# Editing a nanobody against the UPF0250 protein PN36_04485

The target, the bacterial UPF0250 protein PN36_04485: MNDEDIDLFDFPCEFSLKVMGKSADDFEVLIVKIVRRHCQDLGAVTTRSSKGGKYMSVTVAITAQSRIQLDALYTELSGHERVVMVL

The starting binder, a nanobody: EVQLVESGGGLVQAGGSLRLSCAASGSISNIYMTGWYRQAPGKQRVVVASILVPGLISYSNSVKGRFTISRDNAKNTVYLQMNSLKPEDTAVYYCWLRTLGGDRYWGQGTQVTVSS

This is the structural model for those sequences.
């Protein structure tokens, strides 16, 4: 099955990505820095801690311009040692 | 070796509903894209619905408003709720997924037959 067979998405499109990791003072800055390497315009950035404070999440609103852009962004995030999960 | 296993297919009258499930036989991590396509005998396969993580969802025009795709990340399971089924929805339905590492998986398919 080819990738072209599964691509129904119209770009540009807006959505929010959520990145989770262990709580740290610099985690939001780290995630925003990574996202800015791939997306020039960021929307709202929201940070939340887990119950108990061990983990935190950063949610970043973005406008995705292409599937190639999203592939690169998610690959960098998912491969980063500080990142537990990308939603 | 991981395989996707579809279930939930069958025979249903027009106007009825079915819920398809797609579960992995092993562990799959970092699911990036997933969805469903269908193929009727002698026809080209068509994409029905897709999810791009974390929740960008797209449907073909022929199923919008009738079908709903969803995903349970904890179980690595993908669902397709099919409502208001029509005879034209008759096909073998396949789930697929792609990981961020580039691995691709697809199932053997489940038959959906909608009688008039």

The site on the target spans an acidic N-terminal loop, strand residues including Cys13, Phe15, Val86 and Leu87, and a helical face from Arg67 to Ser78. Numbering runs sequentially along each chain, without an antibody scheme.

Every structure and binding outcome here is computed, and none is measured. Each step edits the template, meaning the best design so far. The starting nanobody is the first template, and it has no reliable modelled pose on the target.

## Step 1: methionine 33 to glutamine, tryptophan 96 to isoleucine

These edits appear to leave predicted binding unchanged. The binder's CDR1 becomes more polar and its CDR3 loses a large ring, but neither design settles on the target, so there are no contacts to compare. The template stays.

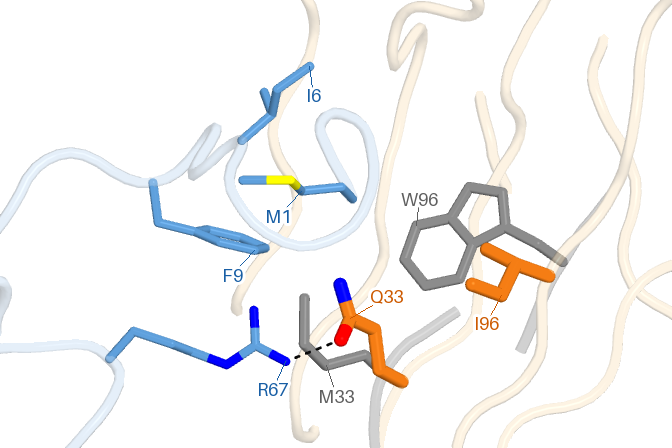
Methionine 33 to glutamine and tryptophan 96 to isoleucine, with old side chains gray, new ones orange, and target Met1, Ile6, Phe9 and Arg67 blue. Throughout, dashed lines are the polar contacts of just the one model drawn; some don't hold up in repeat predictions, and the text doesn't count them.

## Step 2: isoleucine 57 to threonine

This variant is predicted to bind as well as the template. Threonine keeps the branched shape of this CDR2 residue and adds a hydroxyl. The pose remains uncertain, and the edit is dropped.

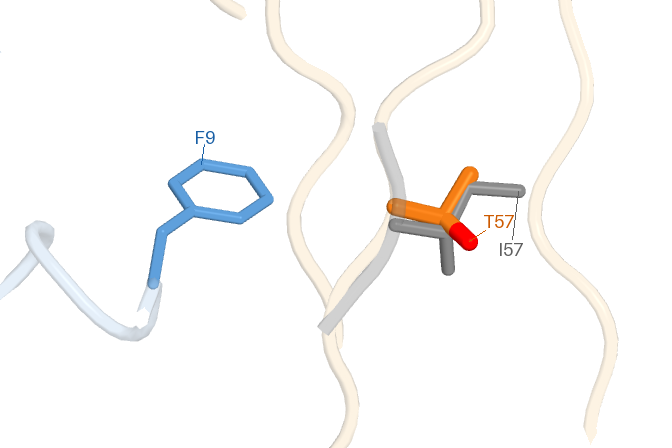
Isoleucine 57 to threonine, with target Phe9.

## Step 3: isoleucine 51 to tryptophan

In silico, this edit should not alter affinity. A much larger side chain in CDR2 still yields no dependable pose, so the binder keeps Ile51.

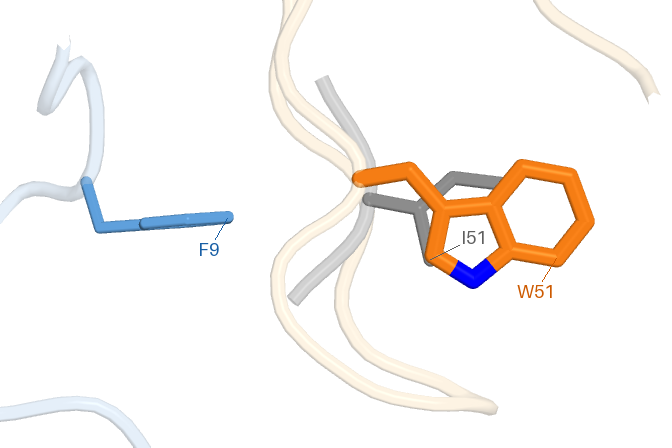
Isoleucine 51 to tryptophan, with target Phe9.

## Step 4: serine 58 to aspartate

With the template as the baseline, this edit lowers predicted affinity. Negative charge in CDR2 may suit an acidic target poorly, but with neither design reliably placed, that is a guess. Ser58 stays.

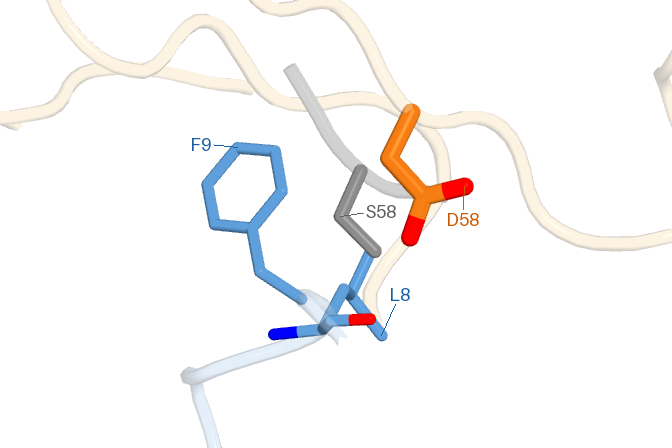
Serine 58 to aspartate, with target Leu8 and Phe9.

## Step 5: proline 54 to asparagine, serine 58 to glycine

The predicted verdict on this variant is an improved binder. A credible pose emerges, with the binder's Asn54 against target Phe15 and its Gly58 grazing target Leu8 and Phe9.

Losing proline frees the backbone, and glycine adds flexibility and room, so CDR2 may now fit the surface more easily. The credit cannot be divided between the edits, and both enter the template.

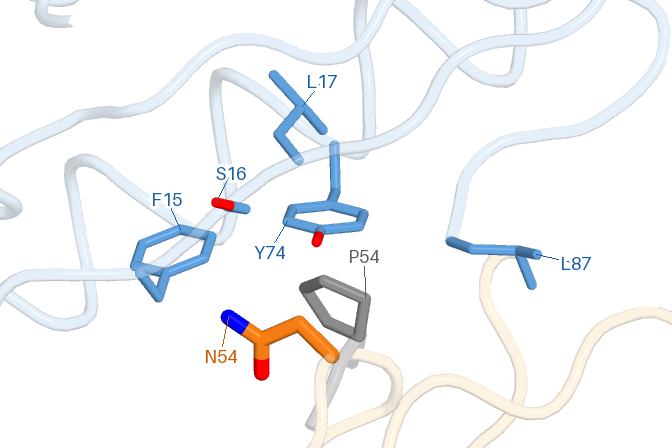
Proline 54 to asparagine, with target Phe15, Ser16, Leu17, Tyr74 and Leu87.

## Step 6: asparagine 54 to glutamine, glycine 58 to valine

Predicted binding after these edits is sharply reduced. The pose becomes unreliable, and the contacts with target Phe15, Leu8 and Phe9 can no longer be assigned. Both new side chains are larger, which suggests that CDR2 has little room at one or both positions. Neither edit is kept.

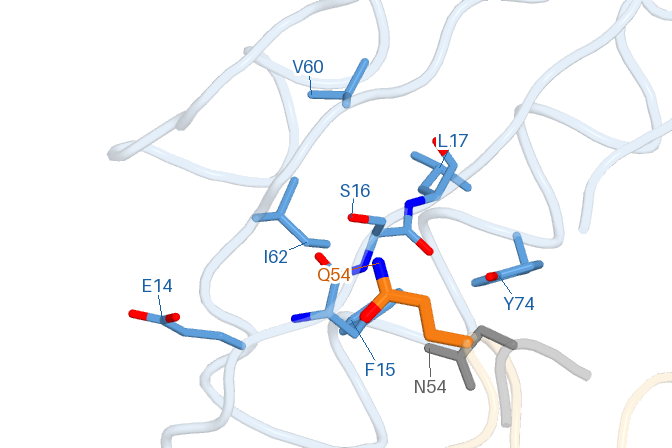
Asparagine 54 to glutamine, laid onto the earlier design's pose, with target Glu14, Phe15, Ser16, Leu17 and Tyr74.

## Step 7: isoleucine 57 to aspartate

This edit appears to have no effect on predicted binding. Either side chain only brushes target Phe9, which may explain why even a charge is tolerated.

Elsewhere, the binder's Val47 shifts from target Asp5 to Ile6, its Asn54 gains a hydrogen bond to the backbone of target Ser16, and its Leu100 leaves target Ser78. The template stays.

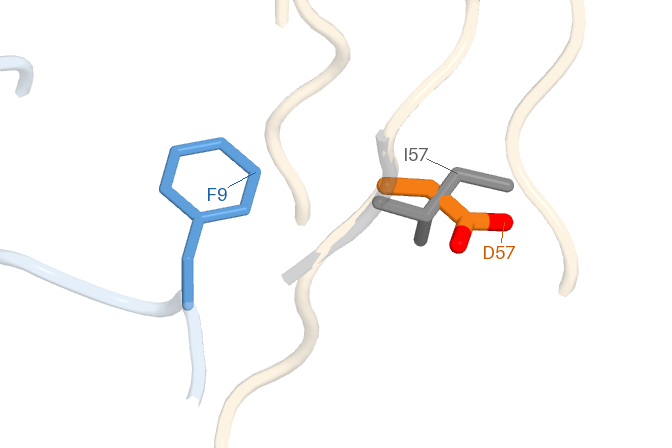
Isoleucine 57 to aspartate, with target Phe9.

## Step 8: leucine 56 to phenylalanine, arginine 104 to asparagine

This variant is predicted to be a worse binder than the template. Before the edits, Leu56 in CDR2 lies against target Phe9 and Cys13, and Arg104 in CDR3 forms a salt bridge with target Asp3. Afterwards there is no trustworthy pose. Crowding by the ring or loss of the charge could be responsible, and both edits are discarded.

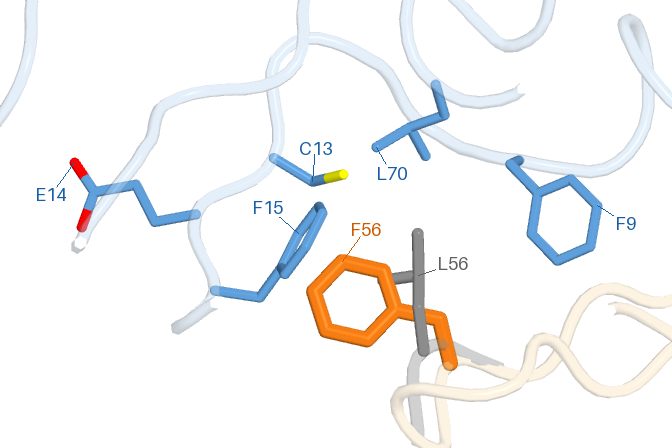
Leucine 56 to phenylalanine, with target Phe9, Cys13, Glu14, Phe15 and Leu70.

## Step 9: arginine 98 to lysine

In silico, affinity should hold steady with this CDR3 edit. Lysine keeps the positive charge and, like arginine, sits close to the similarly charged target Arg67. The electrostatics probably change little, and the binder keeps Arg98.

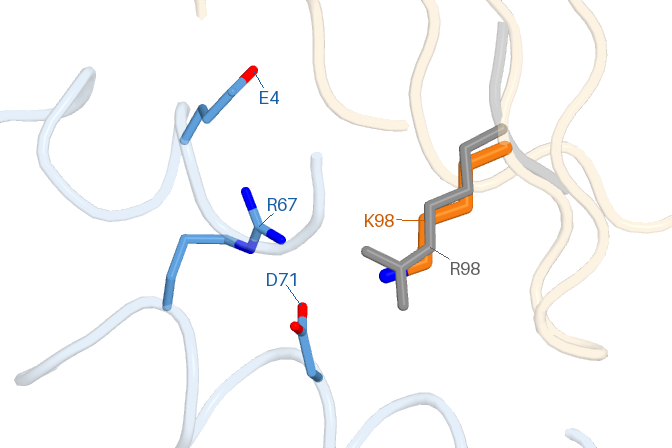
Arginine 98 to lysine, with target Glu4, Arg67 and Asp71.

## Step 10: leucine 100 to methionine

Relative to the template, this edit raises predicted affinity. Leucine in CDR3 rests on target Tyr74 and Ser78, while methionine keeps those contacts and also reaches target Val86. Its longer, unbranched chain plausibly covers more of the hydrophobic surface between helix and strand. Met100 joins the template.

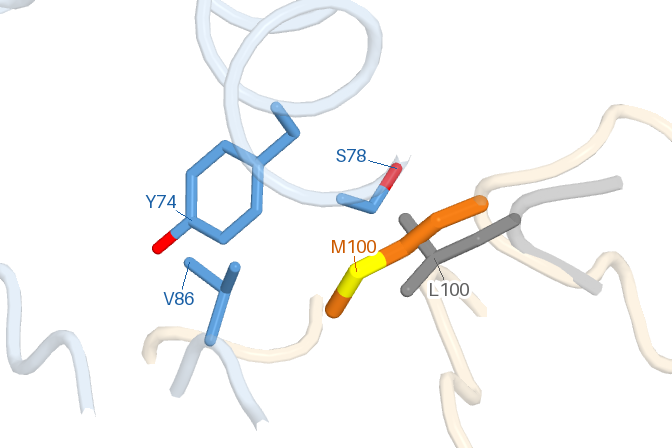
Leucine 100 to methionine, with target Tyr74, Ser78 and Val86.

## Step 11: leucine 56 to tryptophan, methionine 100 to tryptophan

The predicted verdict here is a badly impaired binder. In the template, Leu56 meets target Phe9, Phe11 and Cys13, and Met100 meets target Tyr74, Ser78 and Val86. With the tryptophans, no convincing pose remains. Large, rigid rings may not fit where flexible chains do, though either edit alone could be responsible. Both are dropped.

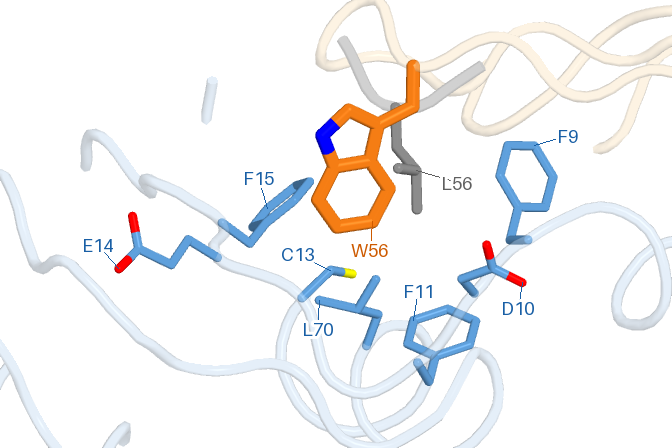
Leucine 56 to tryptophan, with target Phe9, Phe11, Cys13, Phe15 and Leu70.

## Step 12: leucine 56 to isoleucine

Binding after this edit is tentatively predicted to be unchanged. Isoleucine keeps target Phe9 and Cys13 but loses Phe11, while the binder's Met33 gains contact with target Arg67. A hydrophobic side chain of equal size seems adequate in this setting. Leu56 stays.

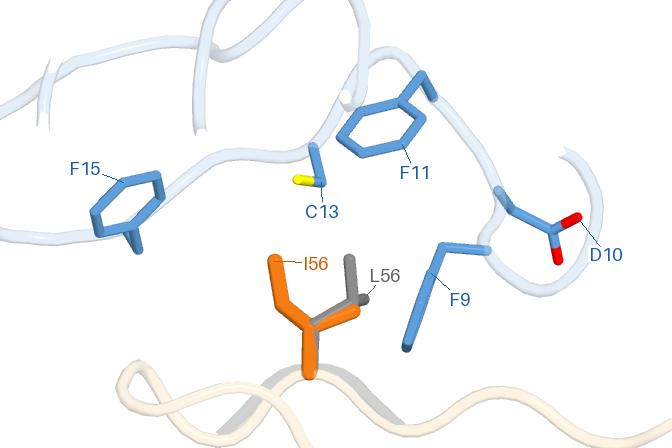
Leucine 56 to isoleucine, with target Phe9, Phe11, Cys13 and Phe15.

## Step 13: leucine 52 to isoleucine

This edit appears to improve predicted binding greatly. Leucine in CDR2 touches target Phe9 and Arg67, whereas isoleucine lies against target Phe9 and Phe15. Its neighbours adjust too: the binder's Leu56 trades target Phe11 for Phe15, its Asn54 hydrogen bonds to the backbone of target Ser16, and its Met33 meets target Arg67.

Moving the branch point nearer the backbone seems to gather CDR2 around target Phe15. The hydrogen bond alone is an unlikely explanation, since it also forms in step 7 without a net gain. Ile52 enters the template.

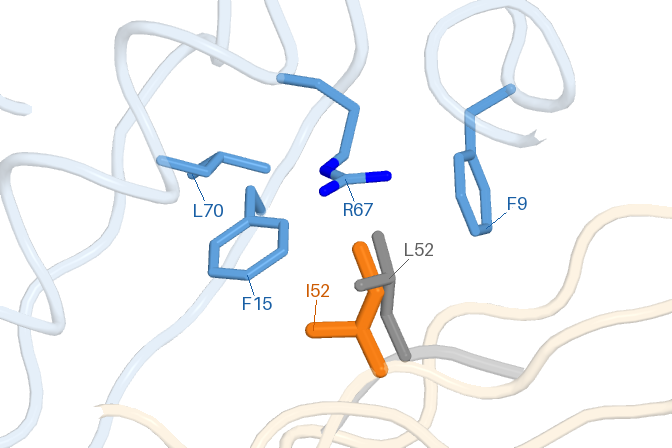
Leucine 52 to isoleucine, with target Phe9, Phe15, Arg67 and Leu70.

## Step 14: tyrosine 59 to serine

This variant is predicted to match the template as a binder. Both side chains make only glancing contact with target Leu8, so the ring in CDR2 probably contributes little. A salt bridge appears between the binder's Lys64 and target Asp10, with no overall benefit. Tyr59 stays.

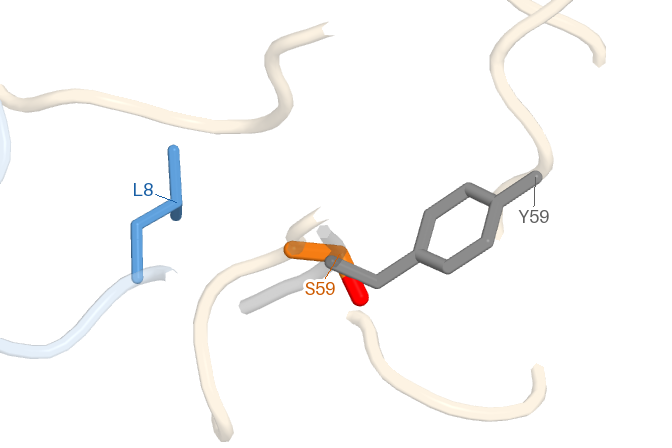
Tyrosine 59 to serine, with target Leu8.

## Step 15: leucine 56 to isoleucine

In silico, this edit should lower affinity on the present template. Isoleucine keeps target Phe9 and Cys13 but misses Phe15. The binder's Ile52 also leaves target Phe15, and its Asn54 loses the bond to target Ser16. New contacts, from binder Ser50 to target Phe9 and from binder Ile52 to target Leu70, evidently do not compensate.

The same edit is neutral in step 12, when Leu56 has no contact with target Phe15 to lose. An edit's value can therefore depend on its neighbours. Leu56 stays.

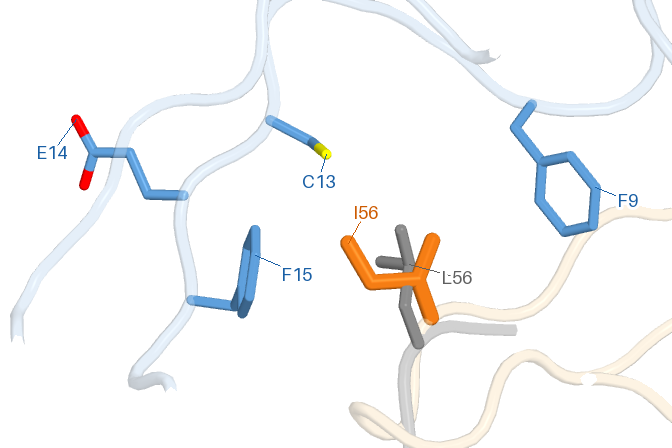
Leucine 56 to isoleucine, with target Phe9, Cys13, Glu14 and Phe15.

## Step 16: arginine 98 to asparagine

Compared with the template, this edit lowers predicted affinity. The binder's Arg98 now forms salt bridges with target Asp3 and Asp71, while the short, neutral asparagine makes no lasting contact. Those attractions seem to outweigh repulsion from target Arg67, a reading consistent with the earlier tolerance of lysine. Arg98 stays.

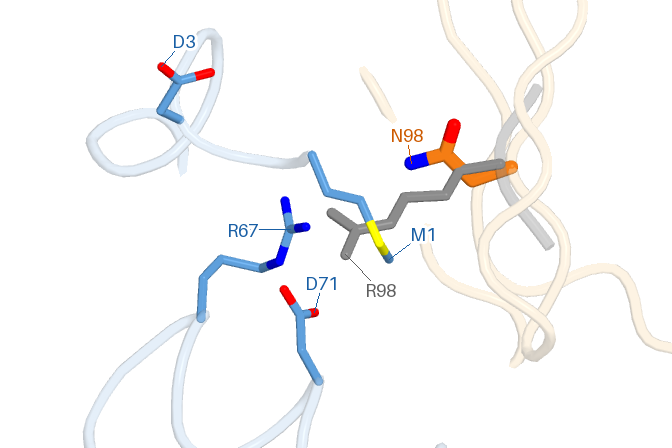
Arginine 98 to asparagine, with target Met1, Asp3, Arg67 and Asp71.

## Step 17: leucine 56 to valine, arginine 104 to tyrosine

The predicted verdict on this pair is a greatly impaired binder. The shorter valine keeps target Phe9 and Phe15 but loses Cys13. Where arginine leans on target Asp3, tyrosine hydrogen bonds to it and touches target Ile6. The binder's Ser50 also gains target Phe9.

The contacts do not readily explain so large a drop. Shorter reach at 56 or lost charge at 104 may matter, and neither edit is kept.

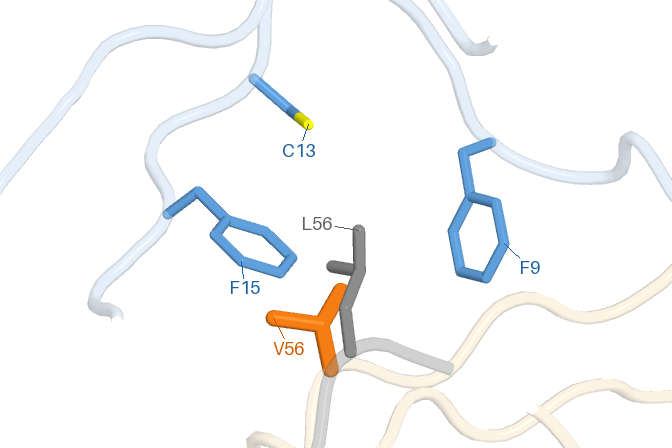
Leucine 56 to valine, with target Phe9, Cys13 and Phe15.

## Step 18: tyrosine 32 to tryptophan, valine 53 to phenylalanine

Predicted binding after these edits is severely reduced. In the template, Tyr32 in CDR1 hydrogen bonds to the side chain and backbone of target Asp71 and nestles against that residue and Tyr74. Val53 in CDR2 fits against target Tyr74 and Leu87.

The variant has no dependable pose. Tryptophan lacks the hydroxyl and both replacements add bulk near target Tyr74, so either could disrupt the fit. The template stays.

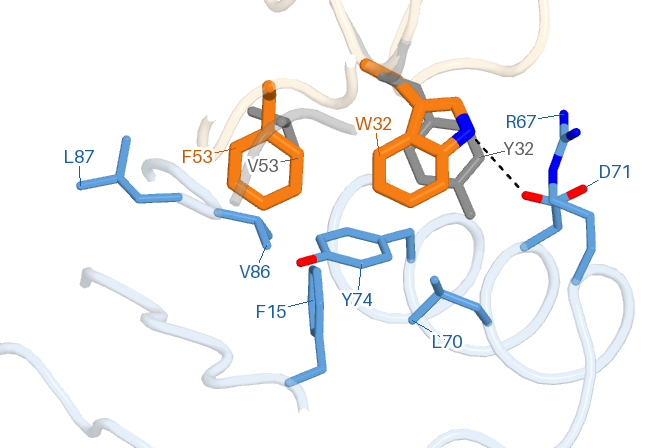
Tyrosine 32 to tryptophan and valine 53 to phenylalanine, with target Phe15, Leu70, Asp71, Tyr74 and Leu87.

## The resulting design

The best design overall is the template from step 13: EVQLVESGGGLVQAGGSLRLSCAASGSISNIYMTGWYRQAPGKQRVVVASIIVNGLIGYSNSVKGRFTISRDNAKNTVYLQMNSLKPEDTAVYYCWLRTMGGDRYWGQGTQVTVSS

It carries leucine 52 to isoleucine, proline 54 to asparagine, serine 58 to glycine and leucine 100 to methionine. It is predicted to bind far better than the starting nanobody, with a confidently modelled interface.

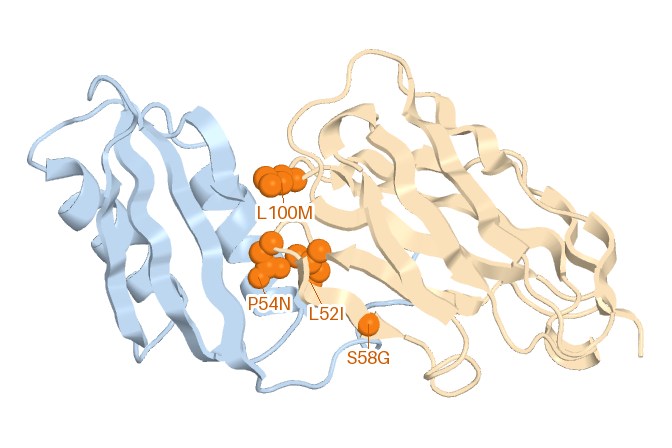
The whole final complex, with the target pale blue, the binder pale orange, and side chains that differ from the start as orange spheres.

## What this target wants from a binder

The predictions favor medium-sized aliphatic side chains on the target's Phe9, Cys13 and Phe15, specifically isoleucine at binder position 52 with leucine at 56. They also favor Asn54, which bonds to the backbone of target Ser16, together with Gly58, although those edits are only tested as a pair.

Around target Tyr74, the favored binder has a long, flexible Met100 reaching target Val86, a compact Val53 beside target Leu87, and Tyr32 hydrogen bonding to target Asp71. Positive charge at binder position 98 suits target Asp3 and Asp71.

The binder's Met33, Val47, Ser50, Arg104 and Trp106 complete the interface along the target's N-terminal loop, though none is tested alone. Binder positions 57 and 59 appear tolerant but offer no gain.

The predictions argue against removing the charge at 98, or placing a beta-branched residue at 56 once Ile52 is present. They also caution against extra bulk: every variant with a larger aromatic at 32, 53, 56 or 100 fares worse, though always as part of a pair of edits.